Side-chain changes in a minibinder against 5-hydroxyisourate hydrolase

The target is 5-hydroxyisourate hydrolase from Bacillaceae.

Target sequence: MQQVTKVRSKIRRKRQLQQNQWGGLSTHVLDEVKGKPAPNVKVKVYRVNEEGKMKYLHTAKTDKEGRVGSLLTPKEMKEGTYEIHFFIGDYFDKQGTKGADEFLDEVPLRFKVTDSKQHYHVPIVAAPGGYSTYHGS

Starting binder sequence: MNKEAEMLTTEEFEKMAKENGIKMDPKKYIRLLLLIDALFEFRYEIGMSDEEFYEMQWKLFKEIQNQ

This is the structural model for those sequences.
């Protein structure tokens, strides 16, 4: 057995022991100004019912690499409409970014979950004056 | 500190880039991170091992920086 094969086995075992899989809903916040992940960004998740009323579900902060791996667990995922609110104005203000907290503040992204057994990854690439999101991960 | 061995951190990419004489372009790096997220999500469906995923991150970094 080559040394590479022994390293592979150790990496897999450590990963399983840590159980760092993404949950039912995950996100990634990327700072377009710095070209890097955005750590410590507050993120809130809501479910929107058929009457248009929003129900608060969860608050998290992005980790050091700008991710939240589990905004909702797989069991918490249900078919329906959700909103993730990204507090990017506060983030850019704390970073000292020019133009921070003068236009975009709390950015909502509304999306549908059509198959509760699938994982949803909803990232955002943000600057003080604009943002984009992608679905296709 | 428990580091996730399957995903390279920004600090690790920066260190590897310096060691290999690669100047990181910030827009290309953002695209890479989005691509790595997608690859991580689907790695089991395409039969990619944890080691293959780990090595592919660096390979994609180099390929994207050469665009």
């Amino acid at each position: 057995m080559q040394q590479v094969t022994k390293v592979r086995s150790k990496i897999r075992r450590k990963r399983q022991l840590q159980q760092n899989q993404w949950g039912g809903l995950s996100t990634h916040v990327l700072d377009e100004v710095k070209g890097k992940p955005a750590p410590n960004v507050k993120v809130k998740v809501y479910r929107v019912n058929e009457e248009g009323k929003m129900k608060y579900l969860h608050t998290a902060k992005t980790d050091k690499e700008g991710r939240v791996g589990s905004l909702l667990t797989p069991k918490e995922m249900k078919e329906g409409t959700y909103e993730i609110h990204f507090f990017i104005g506060d983030y850019f203000d704390k970073q000292g970014t020019k133009g921070a907290d003068e236009f975009l503040d709390e950015v909502p992204l509304r999306f549908k979950v059509t198959d509760s057994k699938q994982h949803y990854h909803v990232p955002i690439v943000a600057a003080p004056g604009g943002y984009s999101t992608y679905h296709g991960s | 500190m428990n580091k996730e061995a399957e995903m390279l951190t920004t600090e690790e990419f920066e260190k590897m880039a310096k060691e290999n004489g690669i100047k990181m372009d910030p827009k290309k790096y953002i695209r890479l991170l989005l691509l790595i997220d997608a690859l991580f999500e689907f790695r089991y469906e395409i039969g990619m091992s944890d080691e293959e995923f780990y090595e592919m991150q660096w390979k994609l970094f180099k390929e994207i920086q050469n665009q």

All structures here are predictions, and the binding outcomes are computed from their interfaces rather than measured.

1. The mutant with p.Glu6Gly and p.Phe42Arg ranks higher than the starting design, which is the initial reference. Binder position 6, in the N-terminal loop, makes no lasting contact as either residue. In helix 2, Phe42 rests against target Ser137, whereas arginine has no regular partner. The binder settles differently, but the contacts do not explain the gain. Both changes carry forward into the new reference.

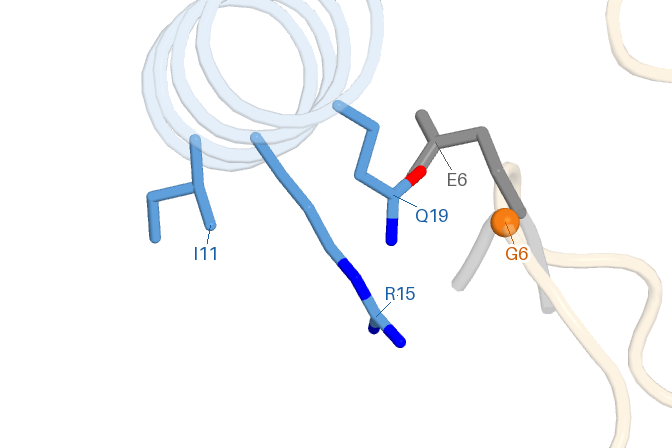
The p.Glu6Gly change is shown with the old residue in gray, the new in orange, and target Ile11, Arg15 and Gln19 in blue. Each close-up shows one of several predicted models, with close polar atoms joined by dashes; only those that persist from model to model count as bonds in the text.

2. Combining p.Ala5Trp with p.Leu33Tyr is predicted to impair binding. The loop tryptophan gains a contact with target Gln21. In binder helix 2, Leu33 fits against target His28, Leu30 and Pro37; tyrosine trades His28 for Lys36 as the binder moves. A compact aliphatic side chain may suit this patch better than a ring, although the effects of the two changes cannot be separated. Neither is kept.

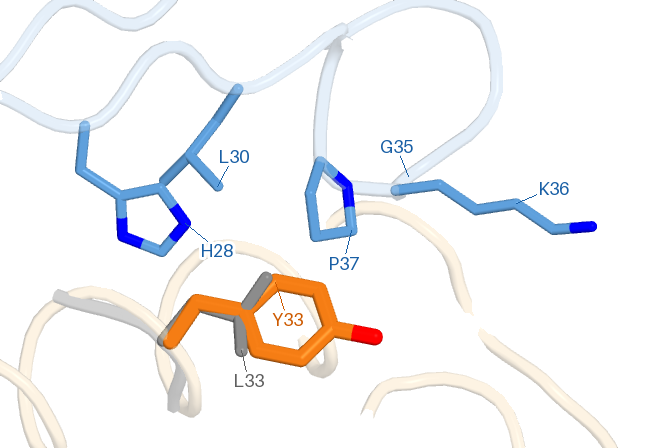
The p.Leu33Tyr change appears with target His28, Leu30, Lys36 and Pro37, the old binder overlaid on the new pose.

3. With p.Leu33Phe and p.Leu34Lys, the mutant ranks lower than the reference. Phenylalanine at binder position 33 loses target His28, just as tyrosine does. Its neighbour Leu34 lies against target Leu30, Pro123, Val125 and Tyr134, of which lysine retains only Tyr134. A charged group is plausibly a poor match for this largely nonpolar surface, though either change could account for the decline.

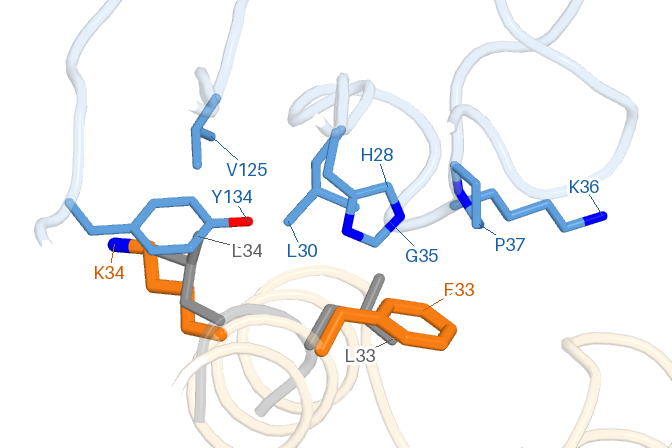
The p.Leu33Phe and p.Leu34Lys changes are drawn with target His28, Leu30, Pro37, Val125 and Tyr134.

4. Together, p.Met7Tyr and p.Thr10Tyr are predicted to weaken binding greatly. Binder loop position 7 loses target Trp22 but gains a hydrogen bond to Arg67. Thr10, in binder helix 1, hydrogen-bonds to target Glu65 through both backbone and side chain, and tyrosine preserves only the backbone bond. The salt bridge from binder Glu14 to target Lys36 also disappears. The long tyrosine probably cannot place its hydroxyl where threonine does.

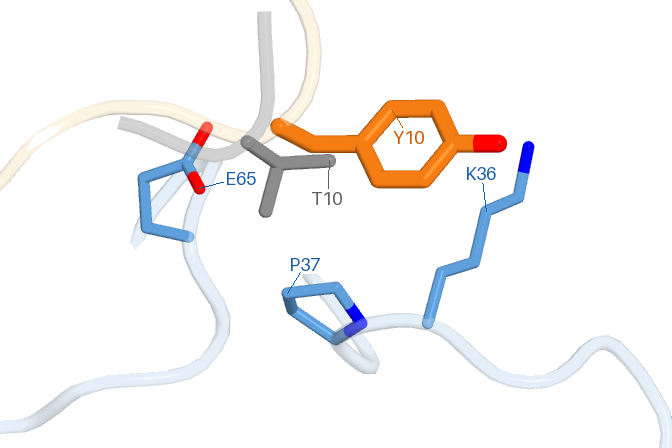
Target Lys36, Pro37 and Glu65 are shown around p.Thr10Tyr.

5. Pairing p.Thr10Tyr with p.Arg43Asn gives a mutant that ranks far lower than the reference. Arg43, in binder helix 2, only grazes target Gln19 and Asn20, so asparagine has little contact to forfeit. The side-chain bond to target Glu65 and the salt bridge to target Lys36 are again lost. The same damage in two mutants points to their shared Tyr10 as the likely cause, though it is never tested alone.

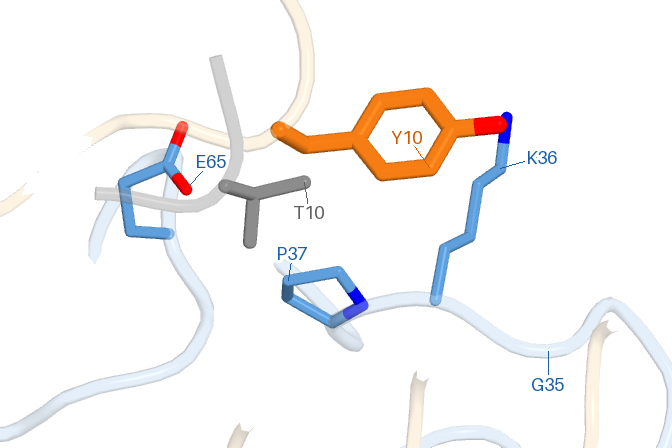
The p.Thr10Tyr change is seen beside target Gly35, Lys36, Pro37 and Glu65.

6. The changes p.Met1Gln and p.Glu4Tyr are predicted to strengthen binding. Binder position 1 has no persistent partner before or after. Nor does Glu4, but tyrosine there lies against target Gln19 and Trp22 and hydrogen-bonds to the backbone of Gly69. The binder repositions, and its Ala5 forms a backbone-to-backbone hydrogen bond with target Gln19. Tyrosine, offering both a flat ring and a hydroxyl, plausibly anchors the loop. This mutant becomes the reference, with both changes retained.

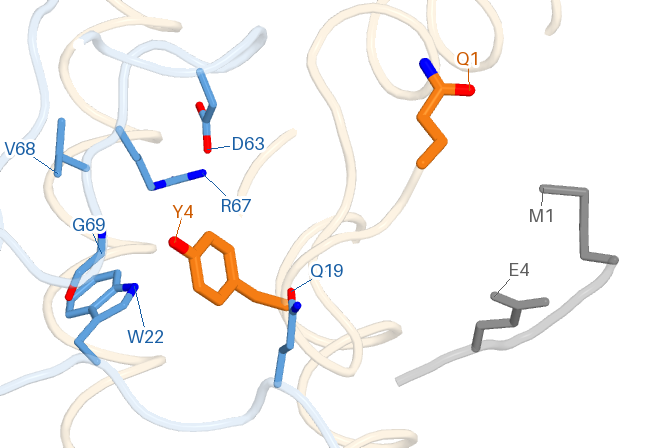
The p.Glu4Tyr and p.Met1Gln changes appear with target Gln19, Trp22, Arg67 and Gly69, the old binder overlaid on the new pose.

7. A mutant carrying p.Pro26Gly and p.Glu41Leu ranks about level with the reference, which stays in place. Position 26 of binder helix 2 is marginal to the interface as either residue. Leu41 keeps the glutamate's contact with target His119 and adds Trp22 and His121. Meanwhile, binder Tyr4 and Ala5 let go of target Gln19, so gains and losses may cancel.

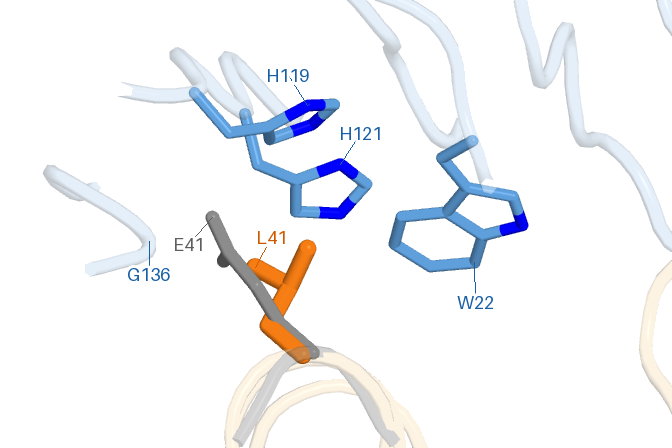
With the old binder superposed on the new pose, p.Glu41Leu is shown near target Trp22, His119 and His121.

8. Introducing p.Lys3Pro with p.Glu41Leu leaves predicted binding essentially unchanged. Leucine again reaches target Trp22 and His121, while the binder loop loses its salt bridge from Lys3 to target Asp63 and its hold on target Gln19. In neither pairing do the leucine's extra contacts yield a net benefit, and these changes are not adopted.

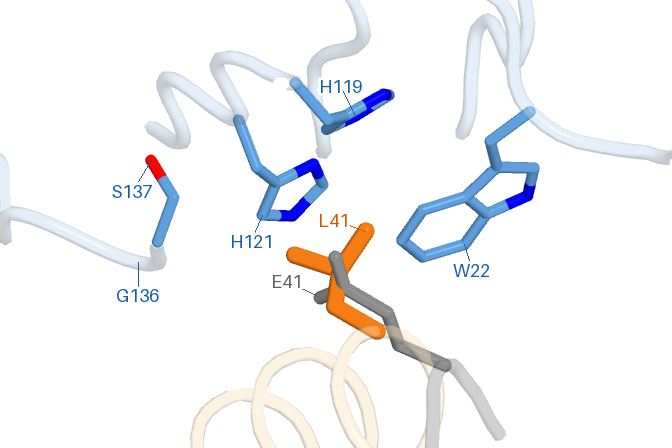
Target Trp22, His119, His121 and Ser137 are drawn around p.Glu41Leu.

9. The combination of p.Thr10Lys and p.Tyr29Asn is predicted to diminish binding sharply. Asn29, in binder helix 2, gains a hydrogen bond to the backbone of target Gly35. Lys10, however, lacks threonine's side-chain bond to target Glu65 and forms no salt bridge in its place. As with tyrosine, losing that bond is the likely cost; an opposite charge near a glutamate does not guarantee a pairing.

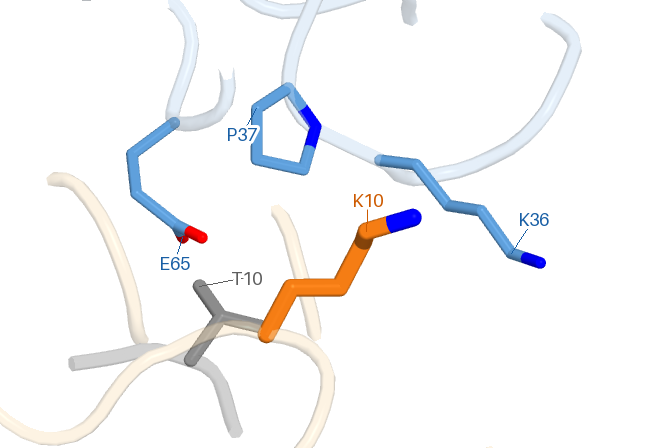
The p.Thr10Lys change is shown with target Lys36, Pro37 and Glu65.

10. With p.Met7Asp and p.Asp37Thr, the design ranks far lower than the reference. Asp37, in binder helix 2, touches target Trp22, hydrogen-bonds to His28 and His121, and forms a salt bridge with Arg67. Neutral threonine merely touches His121. Binder Asp7 takes up a salt bridge with target Arg67, but the loop loses its bonds to target Gln19 and Gly69. Dismantling the Asp37 network probably explains much of the drop, although Asp7 may contribute.

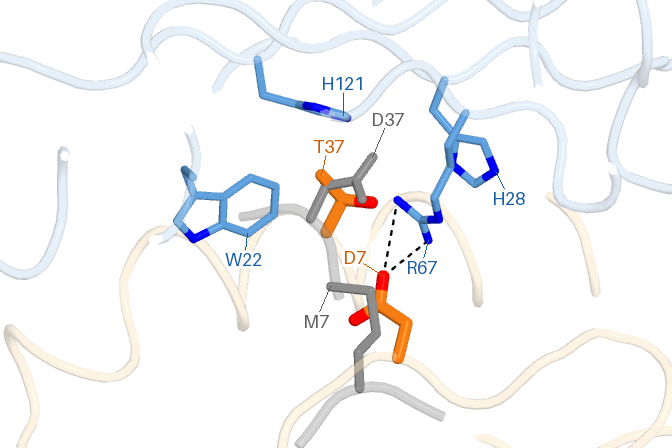
The p.Asp37Thr and p.Met7Asp changes appear with target Trp22, His28, Arg67 and His121.

11. Making p.Ile36Tyr and p.Asp50Tyr is predicted to impair binding. Ile36, in binder helix 2, brushes target Arg67, and tyrosine loses that touch. Position 50, in helix 3, exchanges a faint contact with target Arg15 for one with Gln16. Binder Tyr4 also leaves target Gln19 and replaces binder Met7 against target Arg67. These modest rearrangements offer no clear explanation.

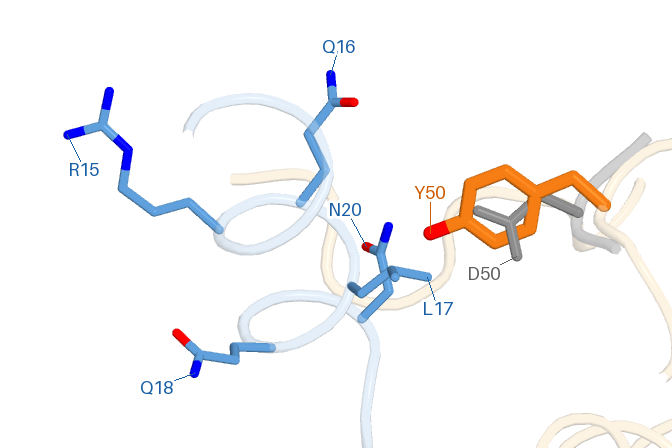
Target Arg15, Gln16, Leu17, Gln18 and Asn20 are drawn near p.Asp50Tyr.

12. The p.Glu14Trp and p.Phe40Met mutant ranks lower than the reference. In binder helix 1, tryptophan still touches target Lys36 but cannot supply the glutamate's salt bridge. In helix 2, Phe40 spans target Asn20, Gln21 and Trp22, whereas methionine reaches only Trp22. Binder Arg43 also loses its hydrogen bond to the backbone of target Asn20. Both the missing charge pair and the reduced coverage could matter.

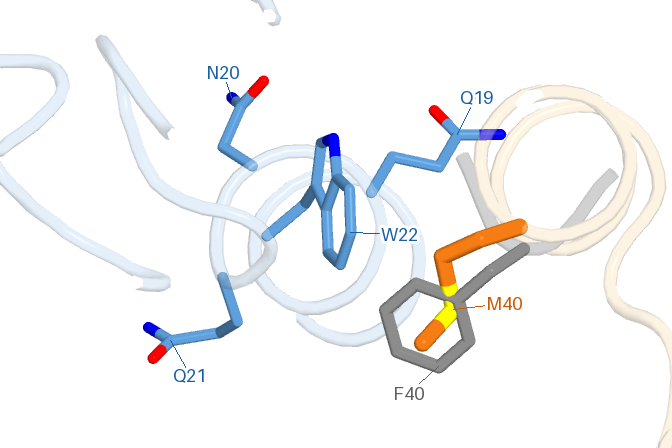
The p.Phe40Met change is seen with target Gln19, Asn20, Gln21 and Trp22.

13. When p.Ala5Gln accompanies p.Phe40Trp, binding is predicted to weaken. Glutamine gives up alanine's backbone bond to target Gln19 and its contact with Asn20. Tryptophan keeps target Gln21 and Trp22 but misses Asn20, which also loses interactions with binder Arg43 and Tyr44. The pair seems to loosen the hold on this target loop despite the larger ring.

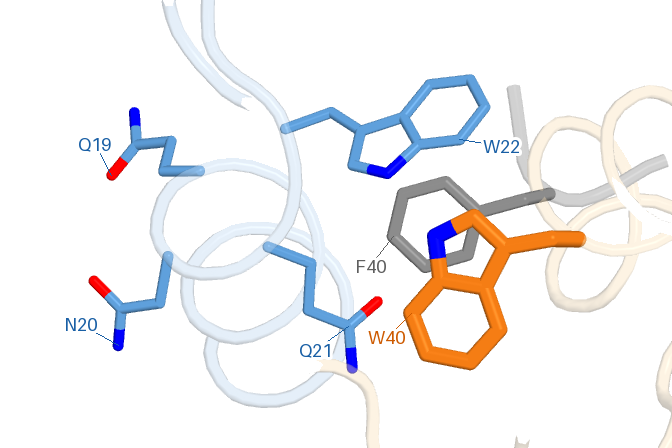
Target Gln19, Asn20, Gln21 and Trp22 are shown beside p.Phe40Trp.

14. The changes p.Met7Trp and p.Pro26Tyr leave the ranking about where it is. Binder Trp7 keeps target Arg67 and adds Trp22, while Tyr26 settles against target Gly35 and Lys36. In exchange, binder Tyr4 loses target Trp22, and hydrogen bonds to the backbone of target Gln19 and Asn20 vanish. The added bulk appears simply to redistribute contacts, and the reference stands.

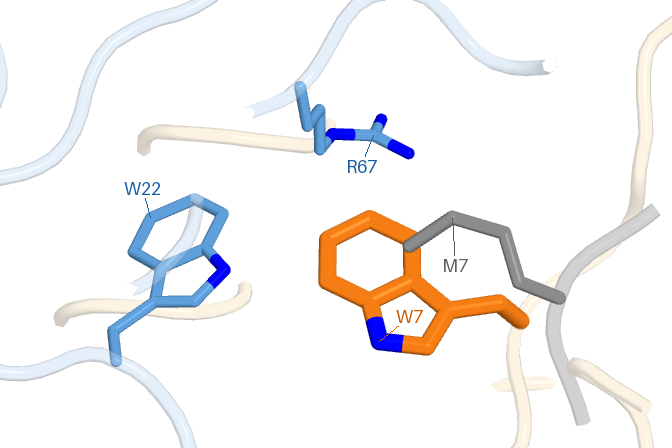
The p.Met7Trp change is drawn with target Trp22 and Arg67.

15. Joining p.Tyr4Gln to p.Thr9Phe is predicted to diminish binding. Binder loop position 9 touches target Glu65 as either residue. Gln4 only skims target Gln21, losing the tyrosine's contacts with Gln19 and Trp22 and its bond to Gly69; the backbone bond from binder Ala5 goes too. This supports an anchoring role for Tyr4, though a cost from Phe9 cannot be excluded.

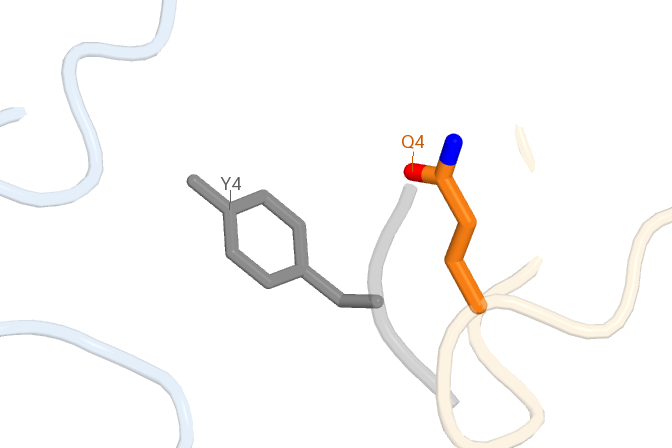
The p.Tyr4Gln change is shown with the old binder overlaid on the new pose and no target residue near enough to draw.

16. Bearing p.Phe40Asp and p.Gly47Arg, the mutant ranks lower than the reference. Binder loop position 47 has no consistent partner in either form. Asp40 loses the phenylalanine's contacts with target Asn20, Gln21 and Trp22, and binder Tyr4 slips off target Gln19 and Trp22. A short, charged side chain presumably cannot replace the ring's broad nonpolar face.

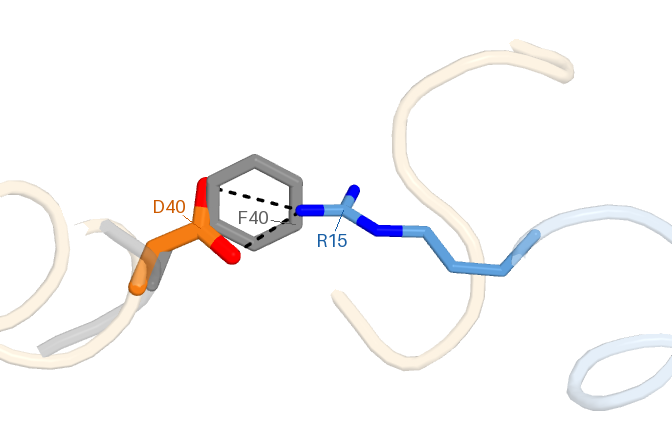
The p.Phe40Asp change appears with target Arg15, the old binder superposed on the new pose.

The best design overall is mutant 6, which ranks higher than the start and has a confidently predicted interface. It carries p.Met1Gln, p.Glu4Tyr, p.Glu6Gly and p.Phe42Arg.

Final binder sequence: QNKYAGMLTTEEFEKMAKENGIKMDPKKYIRLLLLIDALFERRYEIGMSDEEFYEMQWKLFKEIQNQ

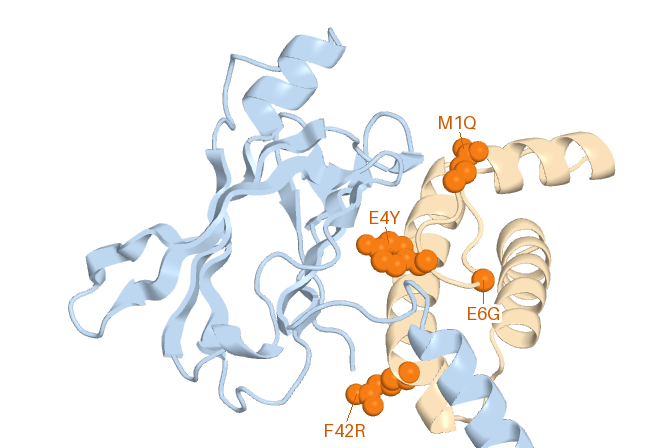
The whole final complex shows the target in pale blue and the binder in pale orange, with side chains that differ from the start as orange spheres.

Against this target, the predictions favor short, precisely placed polar side chains at two binder positions: Thr10, bonded to target Glu65, and Asp37, engaging target His28, His121 and Arg67. Every large decline involves replacing one of them, although paired changes make each assignment an inference. Binder Glu14 adds a complementary charge at target Lys36.

The predictions also favor aliphatic residues at binder positions 33 and 34, which join the unvaried Ile30 around target Leu30. The target loop from Gln19 to Trp22 is best served by binder Tyr4 and Phe40, with a small Ala5 alongside. Changes to avoid include long side chains at binder position 10, loss of the carboxylate at 37, rings at 33, lysine at 34, and methionine, tryptophan or aspartate at 40. Extra nonpolar contact at 7, 26 or 41 brings no predicted gain in mutants that also give up existing bonds to the target loop.